# Mutating a minibinder against a Bacteroidota histidine kinase

A binder at this site had to cover β-strands where hydrophobic side chains lay among polar and charged groups, which are costly to strip of water unless given new partners. The target was a HAMP domain-containing histidine kinase from Bacteroidota, possibly a single domain of it, and the binder was a helical 91-residue miniprotein. All structures and binding changes were computed, not measured.

Target sequence: MIEALSLSVSASMPLSGISLQSFIDHLLYHPLAESLRRSDSQVVNEIPAEFSLRKDEAKIFPVIKELLTVVLMNARKGNITVRAEKFRDIMILEIEDCNNYNGYALDYSLRSLESLARLAGGHISAKGQQQLVSTVSFSFPTA

Starting binder: SADEAIAEAEALGLPLSFMEYVIDEGRKLAEEEGGGDPDAVLEEAKGETEAEVAERLAHPEELTGMEQRMYEVRLFLLVKRRQRQEAAEAQ

In silico complex, binder last:
Amino acid sequence: MIEALSLSVSASMPLSGISLQSFIDHLLYHPLAESLRRSDSQVVNEIPAEFSLRKDEAKIFPVIKELLTVVLMNARKGNITVRAEKFRDIMILEIEDCNNYNGYALDYSLRSLESLARLAGGHISAKGQQQLVSTVSFSFPTA
Amino acid sequence: SADEAIAEAEALGLPLSFMEYVIDEGRKLAEEEGGGDPDAVLEEAKGETEAEVAERLAHPEELTGMEQRMYEVRLFLLVKRRQRQEAAEAQ
């Protein structure tokens, strides 16, 4: 899992930064395309184009990939929106599914990812697991 | 207190990952800095306006790292509450 995000995407991109919007689009087009098809889900990427992550924040990319993977694995006909907001030096990434299928399975899948997120310097939380609208968020420091 | 700040964020429908991250960092910094009480800082900040909290954060050299993080928690809540009020009034 981490190896896919340590893909040459980070190594072959310009050193000044990697667009978060483009990174998410890449994940949806390539490694996660089958997950989208199997779950019959749709994802809208609403991340502002100006948000970028520096190369030295490479530990964050595997967490984002795994987070999106977990959401898609537990989705069924998901209506998913990916958003981001920066507050001071902290990025807040949110993945919302307005057609939440199995919030308990999602919550279970997030358990090991929560510790991976903390090791990478961030935090994951989720809400709405028993609601029609579920939201998973990942907050991490940026420079 | 941190529990009250998290409850406030939850009531506003805000991402709890931000709250948990910043509070956790504040607690770590308090331990590294030889003590201090994050909850006491949050209680003091409850009586302050958004502008007052922002002004404190504009002078980080006057704050410990823990205080900085606790004022960031408070500022986040104040900003989000104001934005929610403005959206409601603009309809």

Each variant was made from and compared with the incumbent, the best design so far. Residues belong to the binder unless labelled as the target's.

## E72->D

E72, in helix 5, formed a salt bridge with target R88 but sat near acidic target D89. With E72->D, recognition of the target was predicted to improve, and the variant became the incumbent. Aspartate kept the same partners, while R69 came near the like-charged target R88, so the contacts did not explain the gain.

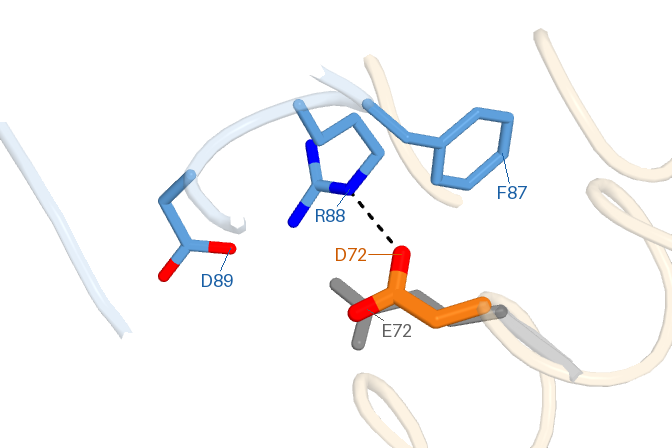
E72->D beside target F87, R88 and D89, with the old side chain gray, the new one orange and target residues blue. Here and below, any dashes link polar atoms that lie close in one sampled model; some don't hold up in repeat predictions, and the text doesn't count them.

## R69->H and K80->Y

In helix 5, R69 formed a salt bridge with target D89, and K80 another with target E85. These mutations likely made a far looser binder than the incumbent. No reliable pose emerged, plausibly because both charge pairs were removed.

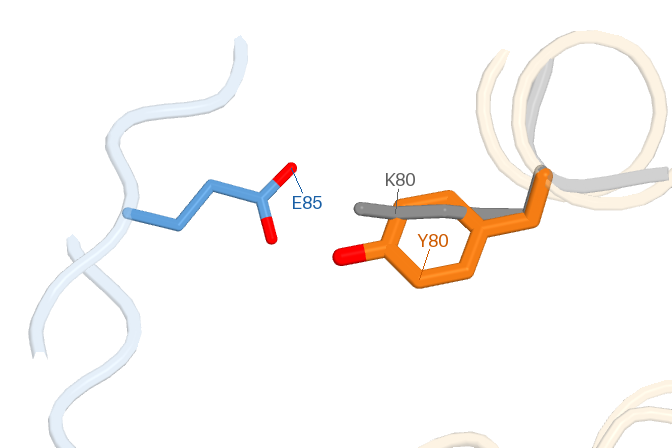
K80->Y overlaid on the incumbent's pose, with target E85.

## G13->Y and Y21->I

The loop residue G13 made a backbone hydrogen bond to target K127, and Y21, in helix 2, rested against target I90, H123 and P141. The predicted outcome was a large loss of binding. The binder's placement became uncertain. Losing glycine's flexibility or the aromatic ring could have been responsible.

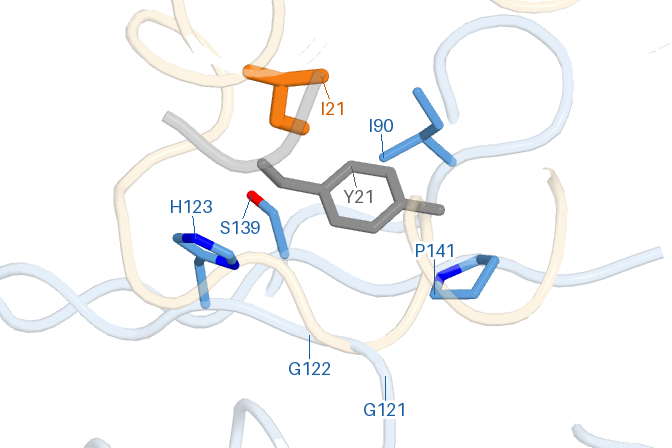
Y21->I overlaid on the incumbent's pose, with target I90, H123 and P141.

## E20->K and Y21->T

E20, in helix 2, shared target H123 with Y21, which also reached target I90 and P141. The computed call was that binding went up, and both mutations were carried forward. K20 still touched target H123, T21 hydrogen-bonded to the backbone of target H123 and S139, and V22 now met target I90. Threonine probably satisfied exposed backbone groups and allowed a closer fit, though neither mutation was tested alone.

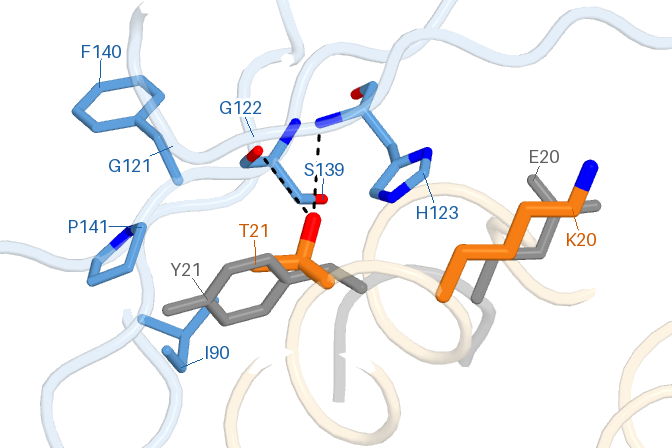
E20->K and Y21->T with target I90, H123, S139 and P141.

## K80->Y

K80 paired with target E85, and this time it was replaced alone. Recognition was predicted to deteriorate sharply. Tyrosine found no stable partner, P15 left target I92, and T21 lost its hydrogen bond to target H123. New packing by T21 and R69 evidently did not compensate, suggesting that the salt bridge helped position the binder.

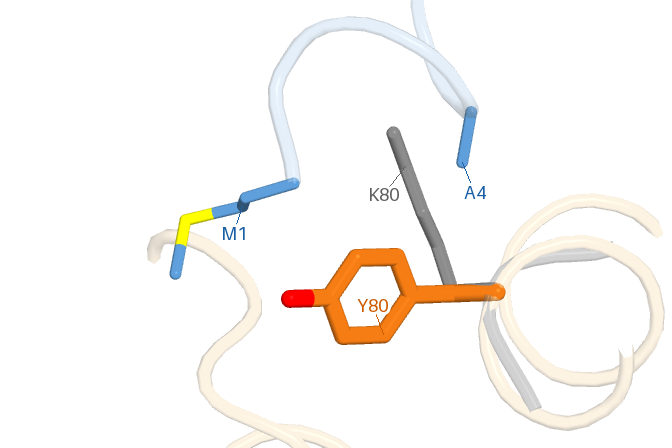
K80->Y with target M1 and A4, the old binder overlaid on the new pose.

## S17->L and F18->L

In helix 2, S17 nestled among the target's strands and hydrogen-bonded to target S125 and S139, while F18 covered target F87, I90 and I92. The two leucines were expected to make a much looser binder. No convincing complex formed. Leucine may have crowded the serine's niche, underfilled the ring's space, or both.

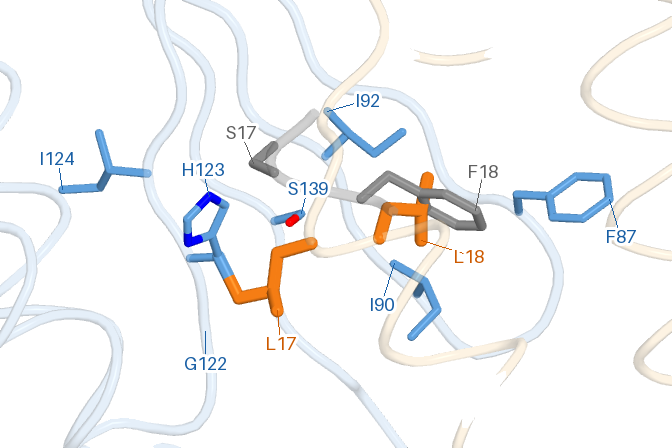
S17->L and F18->L with target F87, I90, I92, H123 and S139.

## T21->L and F76->L

T21 hydrogen-bonded to the target backbone, and F76, in helix 5, lay against target F87 and I92. The modelled result was a steep loss of binding. In a shifted pose, L21 touched target I90, S139 and F140 without those hydrogen bonds, and L76 reached only target F87. Either loss could have mattered.

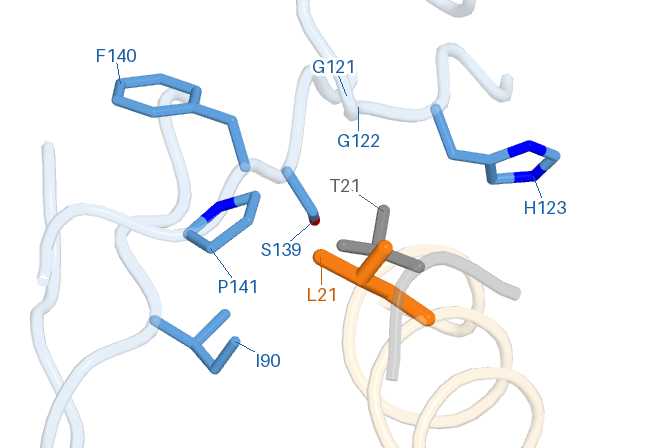
T21->L with target I90, H123, S139 and F140.

## L16->F and L57->K

L16, in helix 2, only grazed target S125, while L57, in helix 4, leaned on target R88. Predicted binding was far down. No dependable pose was available, but lysine may have repelled the arginine, or the larger ring may have obstructed docking.

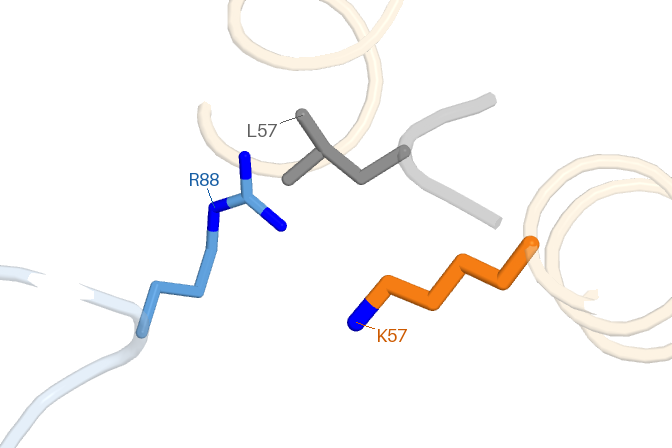
L57->K overlaid on the incumbent's pose, with target R88.

## T21->S and V22->W

T21 bridged the backbone of target H123 and S139, and its neighbour V22 touched target I90. With both replaced, recognition was expected to worsen greatly. The binder had no clear placement. Serine retained a hydroxyl, which made tryptophan's bulk a plausible but unproven cause.

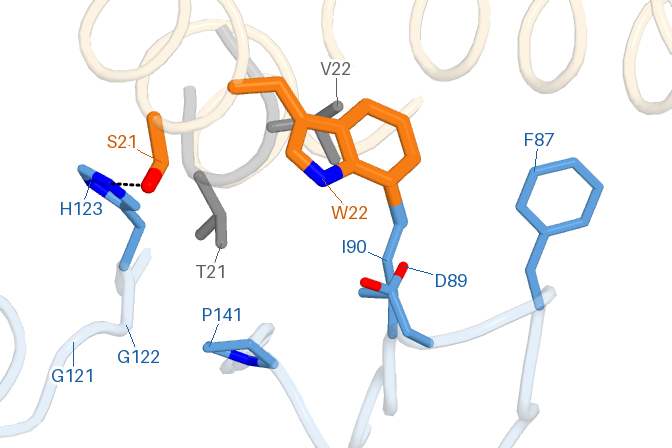
T21->S and V22->W with target F87, I90, H123 and P141.

## T21->Y and E62->R

T21 sat against target S139 and P141, whereas the loop residue E62 had no lasting target contact. This pair likely made a far looser binder. The pose was unresolved. Tyrosine had been accommodated in the starting design, so losing threonine's hydrogen bonds, the new neighbour K20 or the charge reversal could each have contributed.

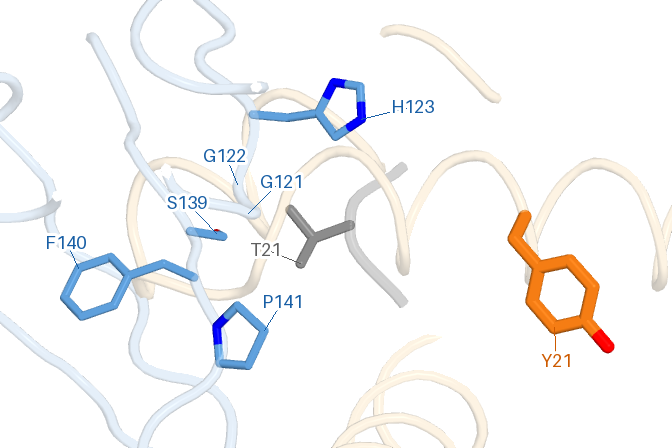
T21->Y overlaid on the incumbent's pose, with target H123, S139 and P141.

## D72->F and V79->R

D72 paired with target R88, while V79, also in helix 5, had no consistent partner. The computed outcome was a large loss of binding. No trustworthy pose remained, perhaps because a salt bridge was removed or a charge was introduced beside the helix's hydrophobic face.

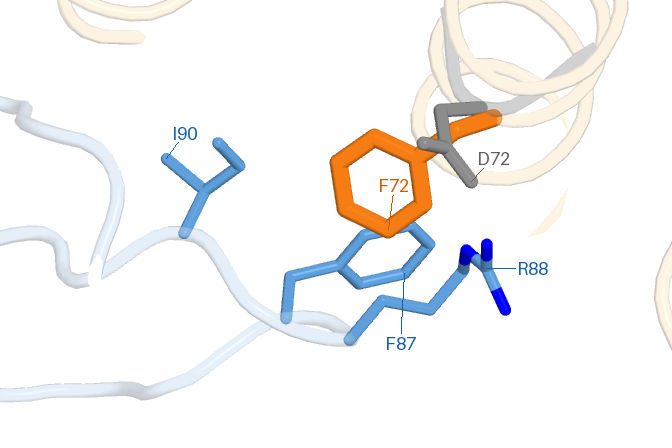
D72->F overlaid on the incumbent's pose, with target F87, R88 and I90.

## F18->D

F18 lay across target F87, I90 and I92. The prediction put binding sharply down. No credible complex emerged, consistent with the cost of removing a ring and pressing a carboxylate against hydrophobic side chains.

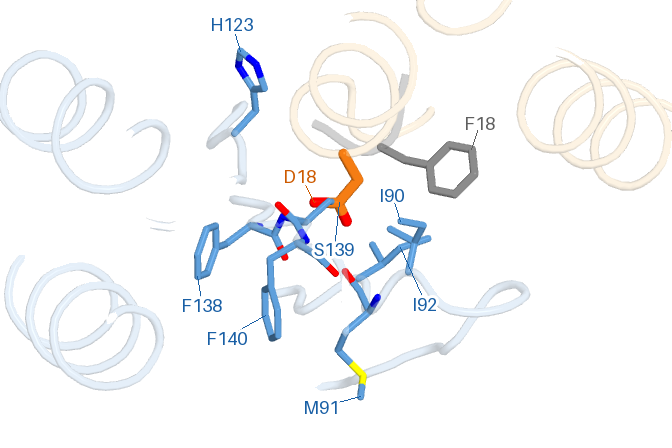
F18->D overlaid on the incumbent's pose, with target I90, I92 and S139.

## F76->R

F76 covered target F87 and I92. With arginine there, recognition was predicted to deteriorate severely. The binder could not be placed reliably, and a charged group was probably a poor cover for this nonpolar patch.

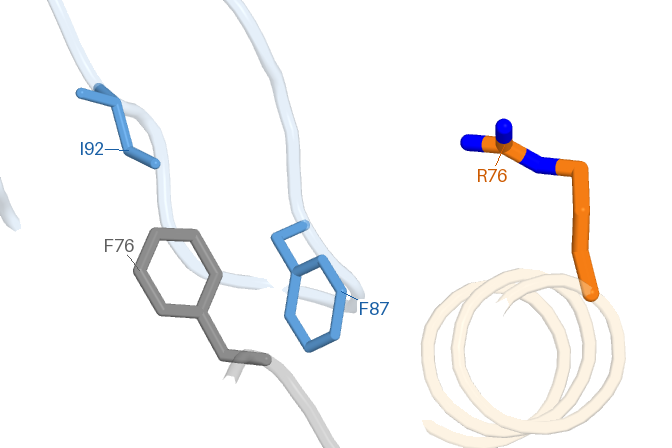
F76->R overlaid on the incumbent's pose, with target F87 and I92.

## T21->Y and L75->M

T21 engaged the target backbone, and L75, in helix 5, touched target F87. The variant was modelled as a much looser binder, with no settled pose. Both returns to tyrosine had now fared badly, pointing toward position 21, although each came with a second mutation.

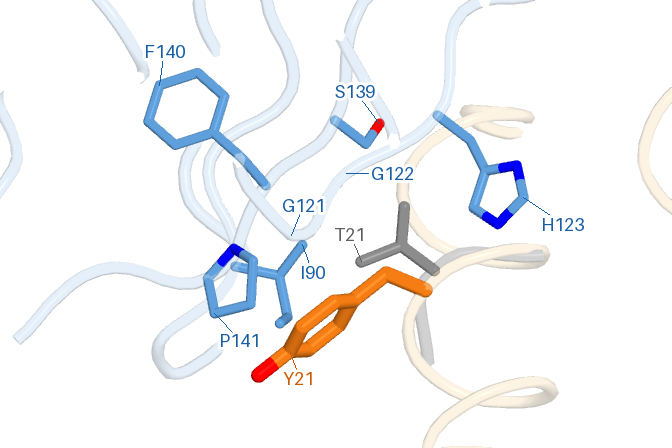
T21->Y overlaid on the incumbent's pose, with target I90, H123 and P141.

## F18->Y and Q68->K

F18 contacted target F87, I90 and I92, while Q68, in helix 5, just brushed target R88. The predicted outcome was a gain in binding, and the variant became the incumbent. Y18 preserved the ring's contacts and the backbone hydrogen bond to target S139, and V79 regained contact with target F87. However, K68 sat near the like-charged target R88, and D72 lost its packing against that arginine. The contacts did not clearly explain the gain or assign it to either mutation.

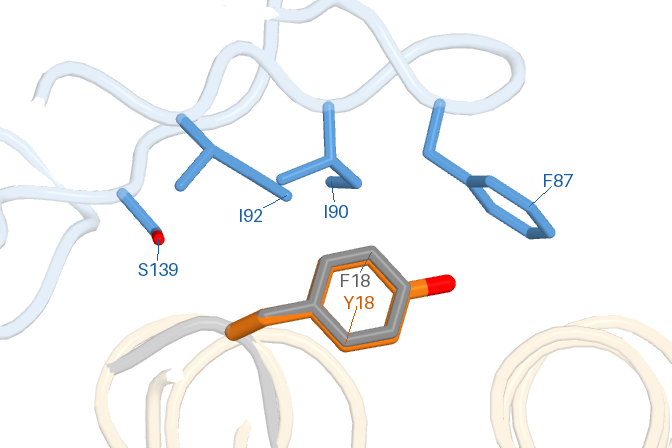
F18->Y with target F87, I90, I92 and S139.

## S17->R and V79->L

S17 fitted against target H123, I124 and S137 to S139, while V79 touched target F87. The computed call was that binding fell steeply. No well-defined pose remained. Arginine was probably too large for the serine's niche, though V79->L may have contributed.

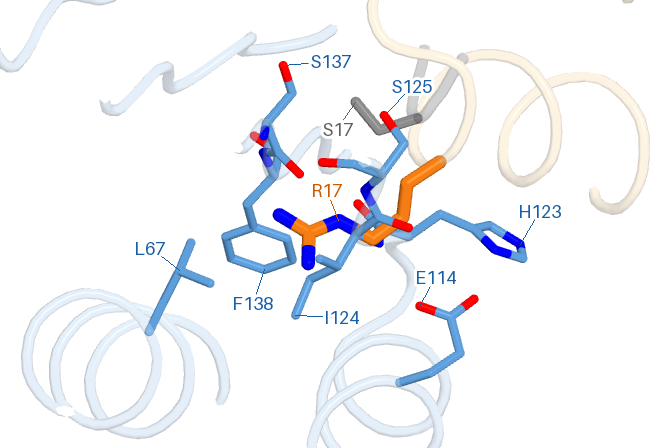
S17->R overlaid on the incumbent's pose, with target H123, I124, S125, S137 and F138.

## The final incumbent

The best design carried E72->D, E20->K, Y21->T, F18->Y and Q68->K. It was predicted to bind far better than the start, with a confidently modelled interface.

Final binder: SADEAIAEAEALGLPLSYMKTVIDEGRKLAEEEGGGDPDAVLEEAKGETEAEVAERLAHPEELTGMEKRMYDVRLFLLVKRRQRQEAAEAQ

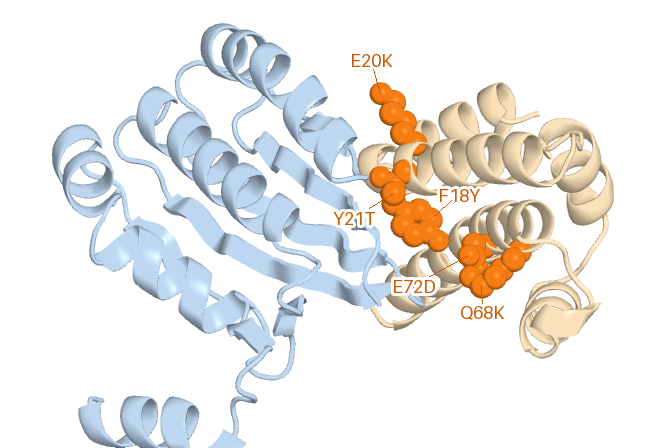
The final complex, with the target pale blue, the binder pale orange and side chains that differ from the start as orange spheres.

## What this target wants

The predictions favored small hydroxyl residues where helix 2 met the strands: S17 against target S125 and S139, and T21 against the backbone of target H123 and S139. Over target F87, I90 and I92, they favored aromatic rings at positions 18 and 76, flanked by nonpolar V22, L75 and V79. The preferred designs also kept salt bridges from K80 to target E85, R69 to target D89 and D72 to target R88.

Single mutations argued most clearly against aspartate at 18, arginine at 76 and tyrosine at 80, suggesting that the hydrophobic patch needed uncharged cover and target E85 a positive partner. Paired mutations argued more tentatively against bulk at 17 or 22 and against giving up threonine at 21.